Designing a nanobody against a limonene-1,2-epoxide hydrolase domain-containing protein

Our target is a bacterial limonene-1,2-epoxide hydrolase domain-containing protein: MTPLETVNAFIQALENRNVDAAVALVSDNCEYDNVPMGKVFGPEAISTMLKPMIEGCSEVAWPVHREAATGNYVFNERTDKFHMPFGWLEIPVTGVWEVIDGKITLWRDYFDMQTYLKQLPSA

Here is the starting nanobody, numbered sequentially rather than by an antibody scheme: QLQLVESGGGLVQAGGSLRLSCTASGSTFGMGWFRQGPGKEREFVAYIIVSGGRTYYADSVKGRFTISRDNAKNTLYLQMNSLKSEDTAVYYCAAIPEGGNLLGPVWGKGTRVTVSS

Predicted complex (target, then binder):
């Protein structure tokens, strides 16, 4: 698979709510960088972070609006949508990815923290 | 399991000041304050990222409220100045645990702030 195909397969696995299939596409030392929130490394840590989010919602849709690839790098602009029990959570995200030998080695997401925080439920 | 303990709520006259505190029992990526006024939905007030100290404020409190953190005490503060009656609410401490998920923060039990006119 090309780097672009690898990233889009990762997104599709998450849209299918299959975290195990998604983390099978990441390298042993993959950096997952949620820029406003911090970094974790490797498939186990990434799975631990993703599973509560993905399994806690009834639908995952991450439409990619724009994408480009050059060498091992992939760039996309998307909206990450999660249908939570409290309603839709929708985060505009720009992603920077690196793919080496068919494995994601970097997943860096830039997003606005206030946009995320304002959508969290009231008590 | 991460625990949050708030303090500092009370009754204050409009134009007055109050400082809220929240102590976390473990490491966090960030901590913040939300509030719920009478008959209203819970709304965002302020947030601070532990690494680097970046802060975020709701427009309604910018310039009046200051969020800060004492890393040694693992304690979050909200300094509230120039208080208005519209600031009357239960204020909730929230934190994103280090290594936690993106579904949302752990919440404290809240501390009541009443601003009398």
């Amino acid at each position: 698979m090309t780097p672009l195909e690898t990233v889009n397969a990762f997104i599709q696995a998450l849209e299918n709510r299959n975290v195990d299939a998604a983390v099978a596409l990441v390298s042993d030392n993959c950096e997952y960088d949620n820029v406003p929130m911090g970094k974790v490394f490797g498939p186990e840590a990434i799975s631990t972070m993703l599973k509560p989010m993905i399994e806690g919602c009834s639908e995952v849709a991450w439409p990619v609006h724009r994408e480009a690839a050059t060498g091992n790098y992939v760039f996309n602009e998307r909206t990450d949508k999660f249908h939570m029990p409290f309603g839709w959570l929708e985060i505009p995200v720009t992603g920077v990815w690196e793919v080496i030998d068919g494995k994601i080695t970097l997943w860096r997401d830039y997003f606005d923290m206030q946009t995320y925080l304002k959508q969290l439920p009231s008590a | 399991q991460l625990q949050l303990v708030e303090s500092g709520g009370g009754l204050v006259q409009a134009g007055g000041s109050l400082r809220l505190s929240c102590t976390a029992s473990g490491s966090t990526f960030g901590m913040g304050w939300f509030r719920q006024g009478p008959g209203k939905e819970r709304e965002f007030v302020a947030y601070i990222i532990v690494s680097g100290g970046r802060t975020y404020y709701a427009d309604s409190v910018k310039g009046r409220f200051t969020i800060s953190r004492d890393n040694a005490k693992n304690t979050l503060y909200l300094q509230m100045n120039s208080l208005k009656s519209e600031d009357t609410a239960v204020y909730y401490c929230a934190a994103i645990p280090e290594g936690g998920n993106l579904l949302g923060p752990v919440w404290g039990k809240g501390t009541r702030v009443t601003v009398s006119s």

Every structure and effect we discuss is a computational prediction, unconfirmed by experiment.

We begin with leucine in place of both Phe29, in the nanobody's CDR1 loop, and Gly100, in CDR3. The starting design, our template, has no reliable placement on the target, so we cannot say what either residue touches. The pair is computed to be unfavorable. It removes an aromatic ring and a flexible glycine, but the pose stays uncertain and offers no explanation.

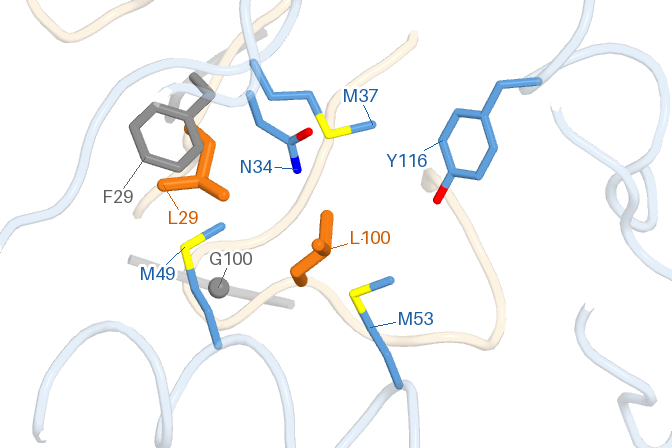
Leucine in place of Phe29 and Gly100, with old side chains in gray, new ones in orange, and target residues including Met37, Met49 and Met53 in blue. Throughout, dashed lines are the polar contacts of just the one model drawn; the discussion ignores those that don't recur across predictions.

Round two puts phenylalanine in place of Tyr56, at the end of CDR2, and glycine in place of Leu103, in CDR3. Neither old residue has known partners. The design scores below the template. Losing a hydroxyl or a hydrophobic side chain could matter, but we have no dependable pose to check.

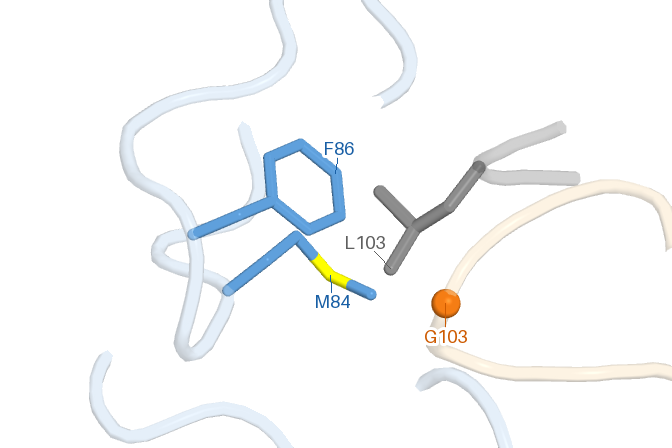
Glycine in place of Leu103, with target Met84 and Phe86 and the old binder laid onto the new pose.

Round three changes two CDR3 residues whose contacts are unknown, with phenylalanine in place of Ile96 and leucine in place of Asn101. The predicted effect is about neutral, and we keep the template. The added hydrophobic bulk does not settle the pose.

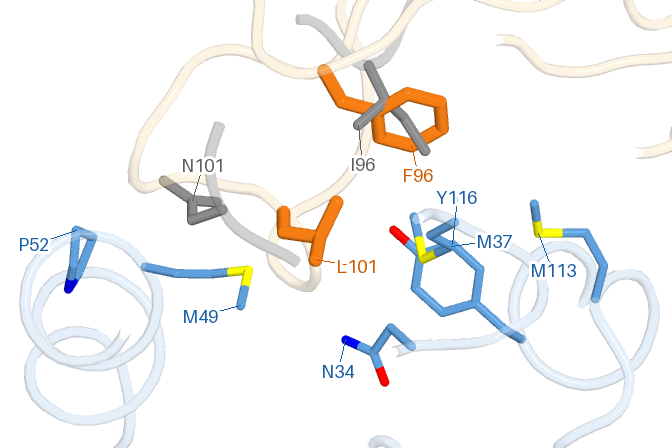
Leucine in place of Asn101 and phenylalanine in place of Ile96, with target Met37, Pro52 and Met113.

Next come tyrosine in place of Phe29 and proline in place of CDR3's Leu102, again without established contacts. The predicted effect is negative. One mutation adds a hydroxyl and the other restricts the backbone, but the complex remains too uncertain to blame either.

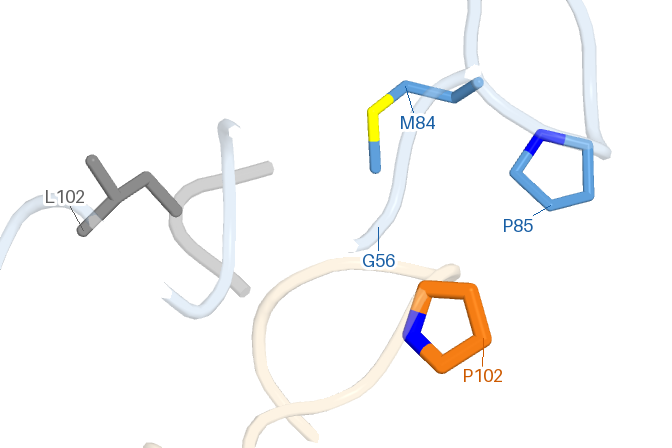
Proline in place of Leu102, with target Gly56, Met84 and Pro85 and the old binder laid onto the new pose.

Round five tries tyrosine in place of Ile49, in CDR2, and glutamate in place of Asn101, both with unknown partners. This is expected to reduce affinity. The placement is still unresolved, so the cost could lie with the larger ring, the new charge or both.

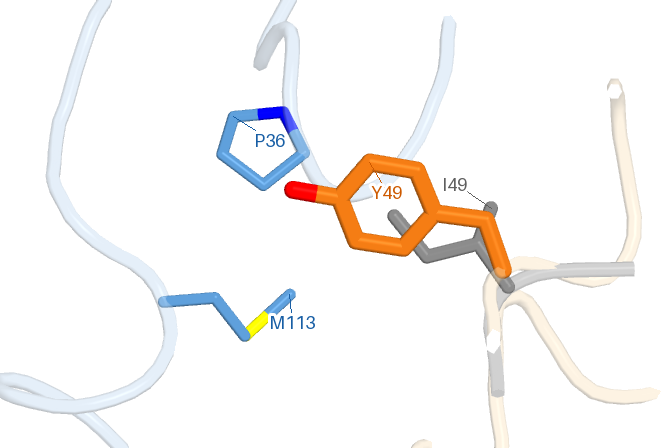
Tyrosine in place of Ile49, with target Pro36 and Met113.

In round six we have valine in place of Ile49 and methionine in place of Leu102, with no prior contacts to go on. The design scores about level with the template, which stays. Both positions remain hydrophobic, and no clear pose emerges.

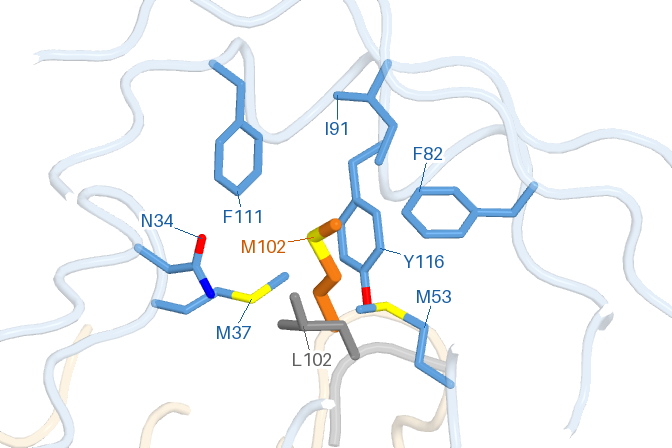
Methionine in place of Leu102, with target residues including Met37, Met53 and Tyr116.

Round seven replaces two aromatic residues of undetermined role, putting glutamate in place of Phe29 and threonine in place of Tyr56. The change is computed to be unfavorable. The rings may supply useful packing surface, though no trustworthy contacts show it here.

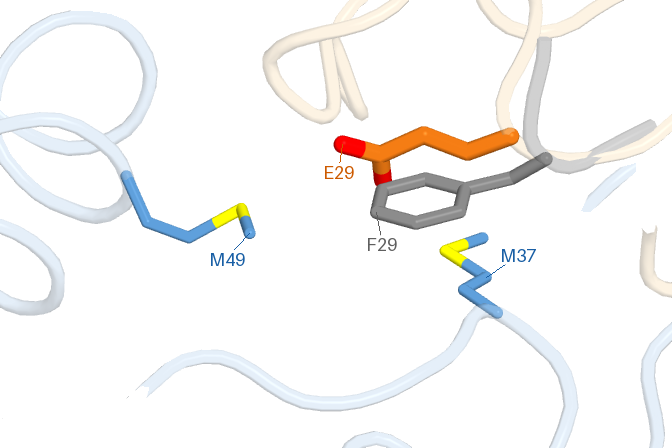
Glutamate in place of Phe29, with target Met37 and Met49.

Now take glutamate in place of Tyr47, at the start of CDR2, and methionine in place of Ile49. What the originals touch is unclear. The variant scores below the template. Trading a ring for a charge may be costly, but the uncertain geometry leaves that a guess.

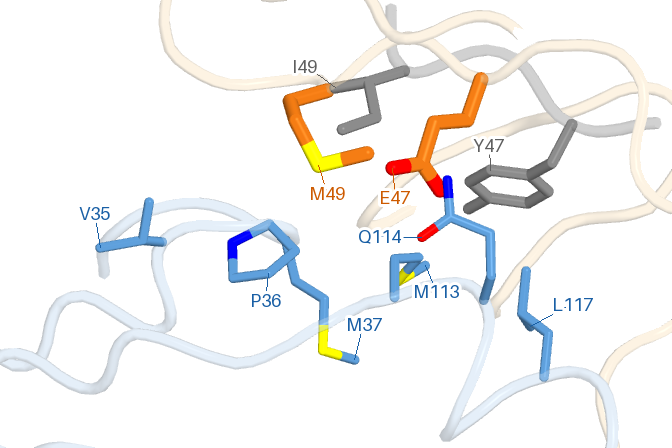
Glutamate in place of Tyr47 and methionine in place of Ile49, with target Pro36, Met37, Met113 and Leu117.

Round nine pairs leucine in place of Phe29 with tryptophan in place of Tyr47, neither with assigned contacts. Predicted affinity is essentially unchanged, and the template stands. The pose is still undefined; both mutations may be tolerated, or their effects may cancel.

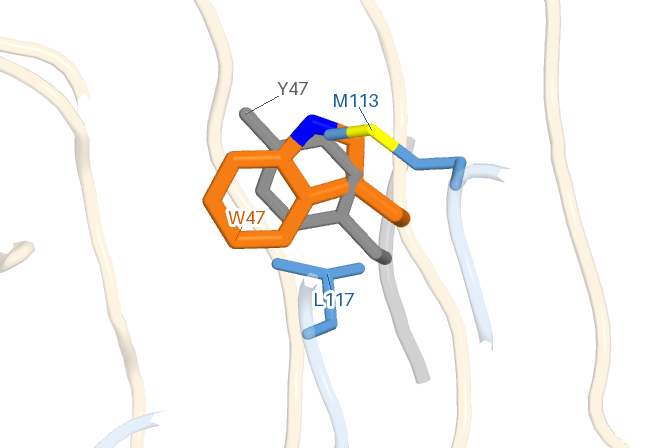
Tryptophan in place of Tyr47, with target Met113 and Leu117.

Round ten puts asparagine in place of Gly100 and aspartate in place of Asn101, CDR3 neighbors with no known partners. The predicted effect is negative. The loop loses some freedom and gains a charge, but we have no reliable contacts to explain the result.

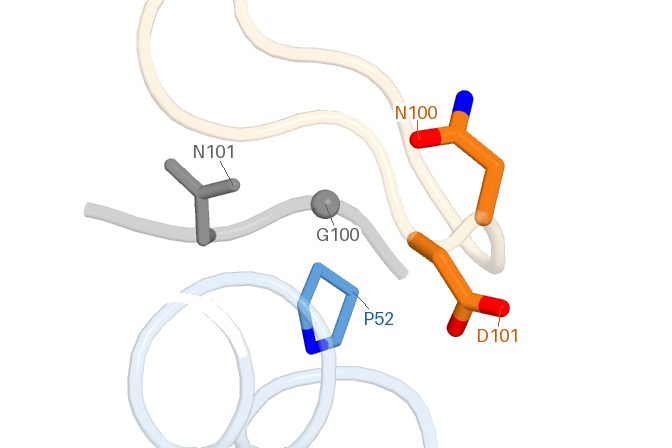
Aspartate in place of Asn101 and asparagine in place of Gly100, with target Pro52 and the old binder laid onto the new pose.

Round eleven brings valine in place of Ile49 and serine in place of Asn101, again with no established contacts. The pair scores above the template and replaces it. We now have a credible pose, in which Val49 rests against the target's loop residue Pro36 and Ser101 against its helical Pro52. Shorter side chains may let the surfaces approach more closely. Valine brought no gain in round six, which hints at serine, but it had a different companion there, so neither mutation is isolated.

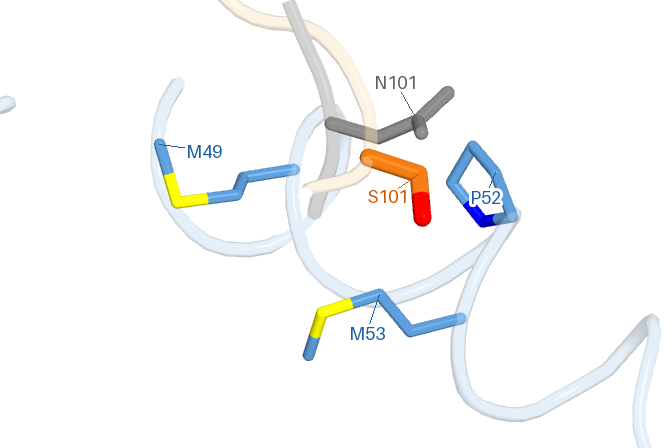
Serine in place of Asn101, with target Met49, Pro52 and Met53.

Round twelve puts proline in place of Leu102 and aspartate in place of Gly104. Leu102 contacts the target's Asn34, Met37 and Met53, and its backbone hydrogen-bonds to target Tyr116; Gly104 has no lasting contact. The modelled interface improves greatly, and both mutations enter the template.

Pro102 keeps the contact with target Met53 and the backbone bond, while Asp104 only grazes target Met84. In CDR2, Arg54 gains hydrogen bonds to the target backbone at Val35 and Pro36, and Tyr56 also bonds to that of Pro36. Meanwhile, Phe29 leaves target Met49. A stiffer CDR3 may seat the whole nanobody better. Recall that the same proline was part of an unfavorable pair in round four, so any benefit seems to depend on the surrounding sequence.

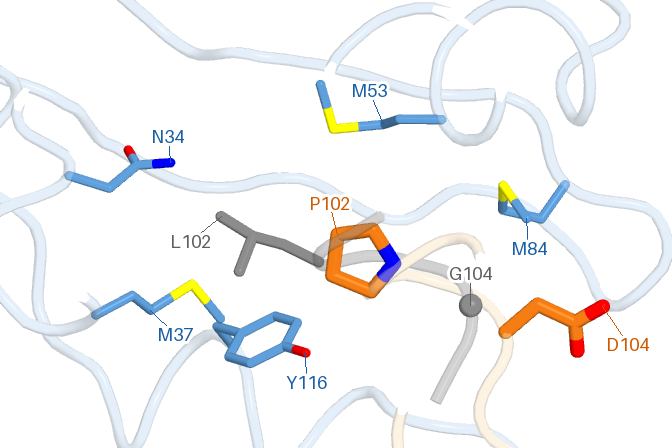
Proline in place of Leu102 and aspartate in place of Gly104, with target Met53, Met84 and Tyr116.

In round thirteen we have serine in place of Gly30, in CDR1, and alanine in place of Ser51, in CDR2. Neither old residue consistently touches the target. The pair is computed to be favorable and is carried into the template. The new residues make no steady contact either, and Arg54 loses its bond to target Pro36, so contacts do not explain the gain. An effect on loop shape is possible.

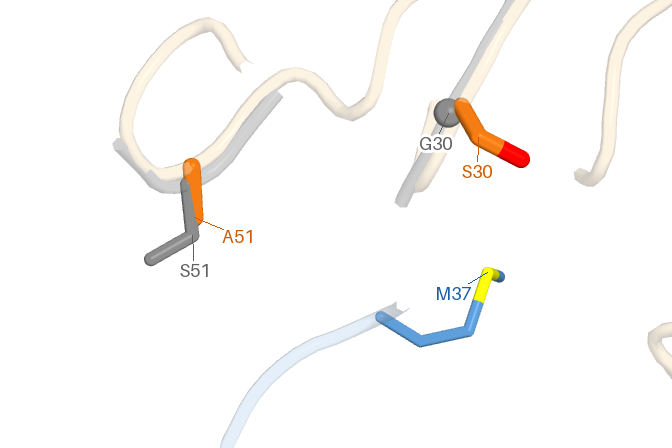
Serine in place of Gly30 and alanine in place of Ser51, with target Met37.

Round fourteen puts leucine in place of both Tyr47 and Pro102. Tyr47 lies against Met113 and Leu117 on a target helix, while Pro102 touches target Met53 and bonds to Tyr116. The modelled interface deteriorates sharply. Leu47 only brushes the helix, whereas Leu102 keeps proline's partners and adds target Met49. The shorter reach at position 47 is a plausible cause, although a looser CDR3 may contribute.

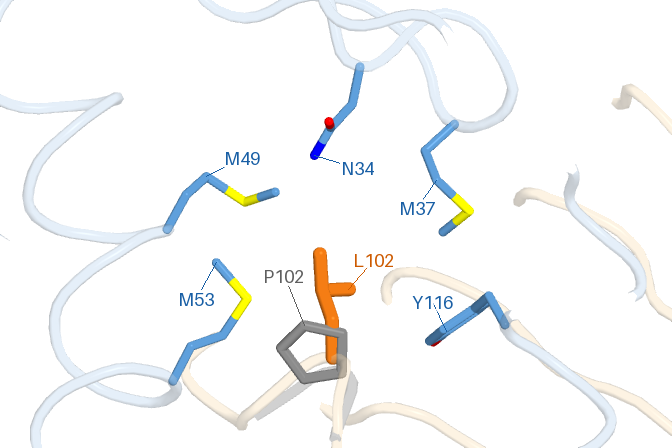
Leucine in place of Pro102, with target Met49, Met53 and Tyr116.

Next we have serine in place of Tyr56 and tryptophan in place of Leu103. Tyr56 bonds to the target's Pro36 backbone and leans on its Met113; Leu103 sits among target Met53, Phe82, Met84 and Leu89. This design scores far below the template.

Ser56 has no stable contact. Trp103 keeps leucine's partners, reaches target Ile91 and Tyr116, and bonds to the backbone of target Met53. Phe29 regains target Met49, but Tyr47 loses target Leu117, and the nanobody's Trp107 loses target Leu120 and Pro121. The larger ring may lever other residues away while serine gives up an anchor. More contacts at one position need not mean a better interface.

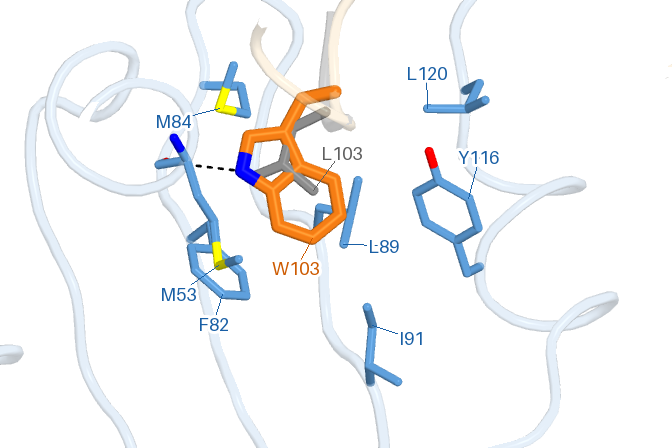
Tryptophan in place of Leu103, with target Met53, Phe82, Met84, Leu89, Ile91 and Tyr116.

Round sixteen tries methionine in place of Tyr47 and phenylalanine in place of Arg54. The tyrosine covers target Met113 and Leu117, and the arginine bonds to the backbone of target Val35. The mutations are expected to reduce affinity greatly. The nanobody can no longer be placed reliably. Phenylalanine's side chain cannot donate arginine's hydrogen bond, and methionine, like leucine earlier, lacks tyrosine's broad ring, so either loss could be responsible.

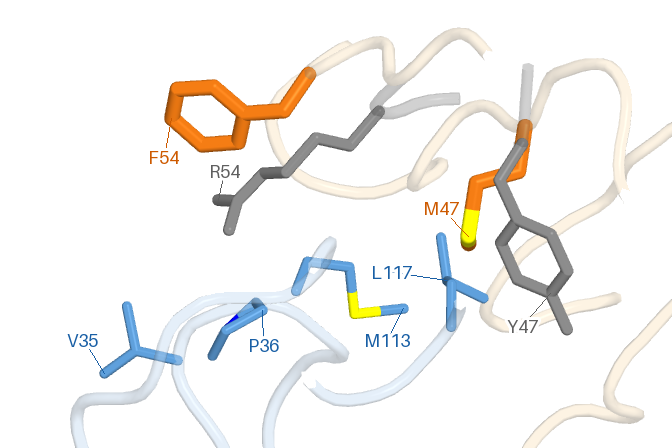
Methionine in place of Tyr47 and phenylalanine in place of Arg54, with target Val35, Pro36, Met113 and Leu117.

Round seventeen puts glutamate in place of Phe29, which touches Met37 on a target strand, and isoleucine in place of CDR3's Pro105, which touches Leu120 in a target loop. The predicted effect is strongly negative. Glu29 finds no steady partner, while Ile105 contacts target Leu120 and Pro121. Ser101 picks up target Met53, and Pro102 now presses against target Tyr116 and Leu120 but loses its backbone hydrogen bond. Leu103 also parts from target Met53 and Phe82. A charge probably suits the methionine surface poorly, and removing proline may reshape CDR3.

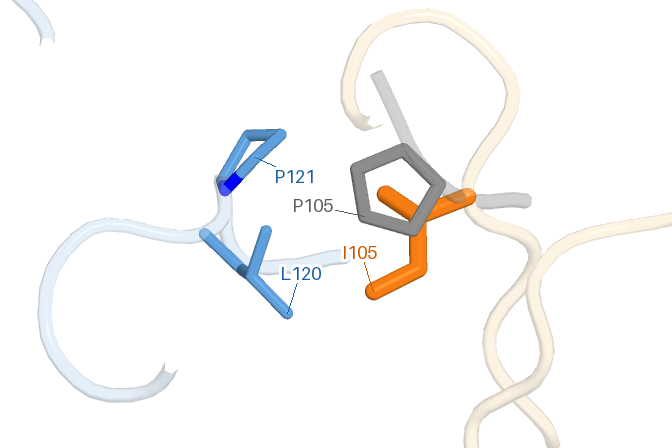
Isoleucine in place of Pro105, with target Leu120 and Pro121.

Round eighteen has leucine in place of Phe29 and tryptophan in place of Pro105, whose respective target partners are again Met37 and Leu120. The pair is computed to be highly unfavorable. Leu29 only skims target Met37 and Met49, while Trp105 meets target Met113 and Leu120. The pose shifts, Tyr47 loses target Leu117, and Arg54 and Tyr56 lose their bonds to the target backbone. Tryptophan's bulk may displace the nanobody, though we cannot separate that from weaker packing at position 29.

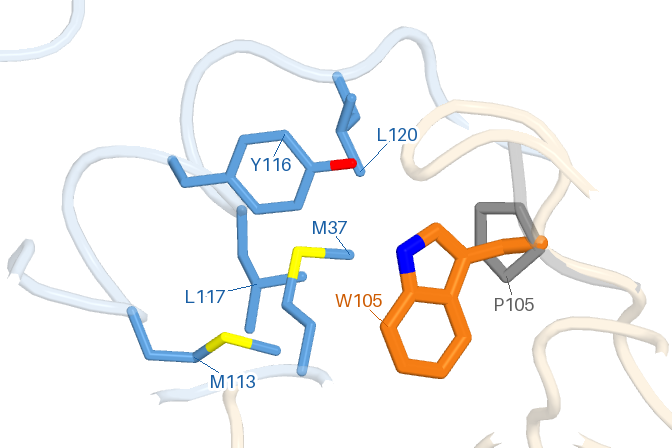
Tryptophan in place of Pro105, with target Met113, Leu117 and Leu120 and the old binder laid onto the new pose.

The best design is therefore the template from round thirteen, carrying Ser30, Val49, Ala51, Ser101, Pro102 and Asp104. It scores far above the start, and its interface is predicted with confidence.

Here is its sequence: QLQLVESGGGLVQAGGSLRLSCTASGSTFSMGWFRQGPGKEREFVAYIVVAGGRTYYADSVKGRFTISRDNAKNTLYLQMNSLKSEDTAVYYCAAIPEGGSPLDPVWGKGTRVTVSS

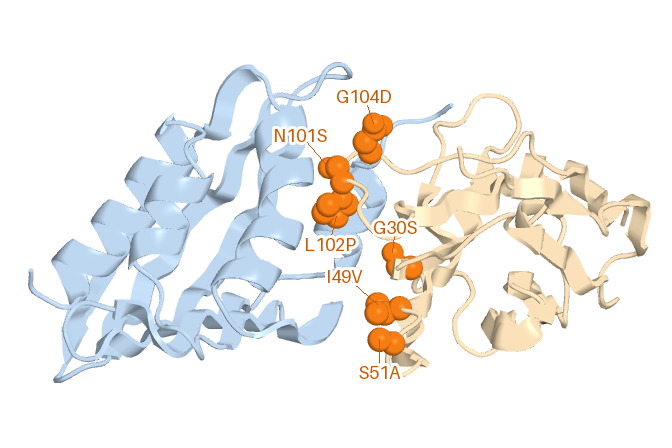
The final complex, with the target in pale blue, the binder in pale orange, and side chains that differ from the start as orange spheres.

So what does this target want? The predictions favor a largely hydrophobic face with a compact, restrained CDR3. That means a small Ser101 against target Pro52, Pro102 against target Met53 with its backbone bonded to Tyr116, and a medium-sized Leu103 among target Met53, Phe82, Met84 and Leu89. The nanobody's Pro105, Trp107 and framework Phe34 gather around target Leu120, with Trp107 also covering Pro121.

Elsewhere they favor the aromatic rings of Phe44, Tyr47 and Tyr56 along the target helix bearing Met113, Gln114 and Leu117, and the nonpolar Phe29 and Val49 against target Met37. Positions 54 and 56 suit long hydrogen-bond donors, arginine and tyrosine, that reach the target backbone at Val35 and Pro36.

The predictions disfavor acidic residues at nanobody positions 29 and 47, losing the ring at 47 or the donors at 54 and 56, replacing the prolines at 102 and 105, and either glycine or tryptophan at 103. Because every mutation came with a partner, each of these preferences remains an inference from pairs.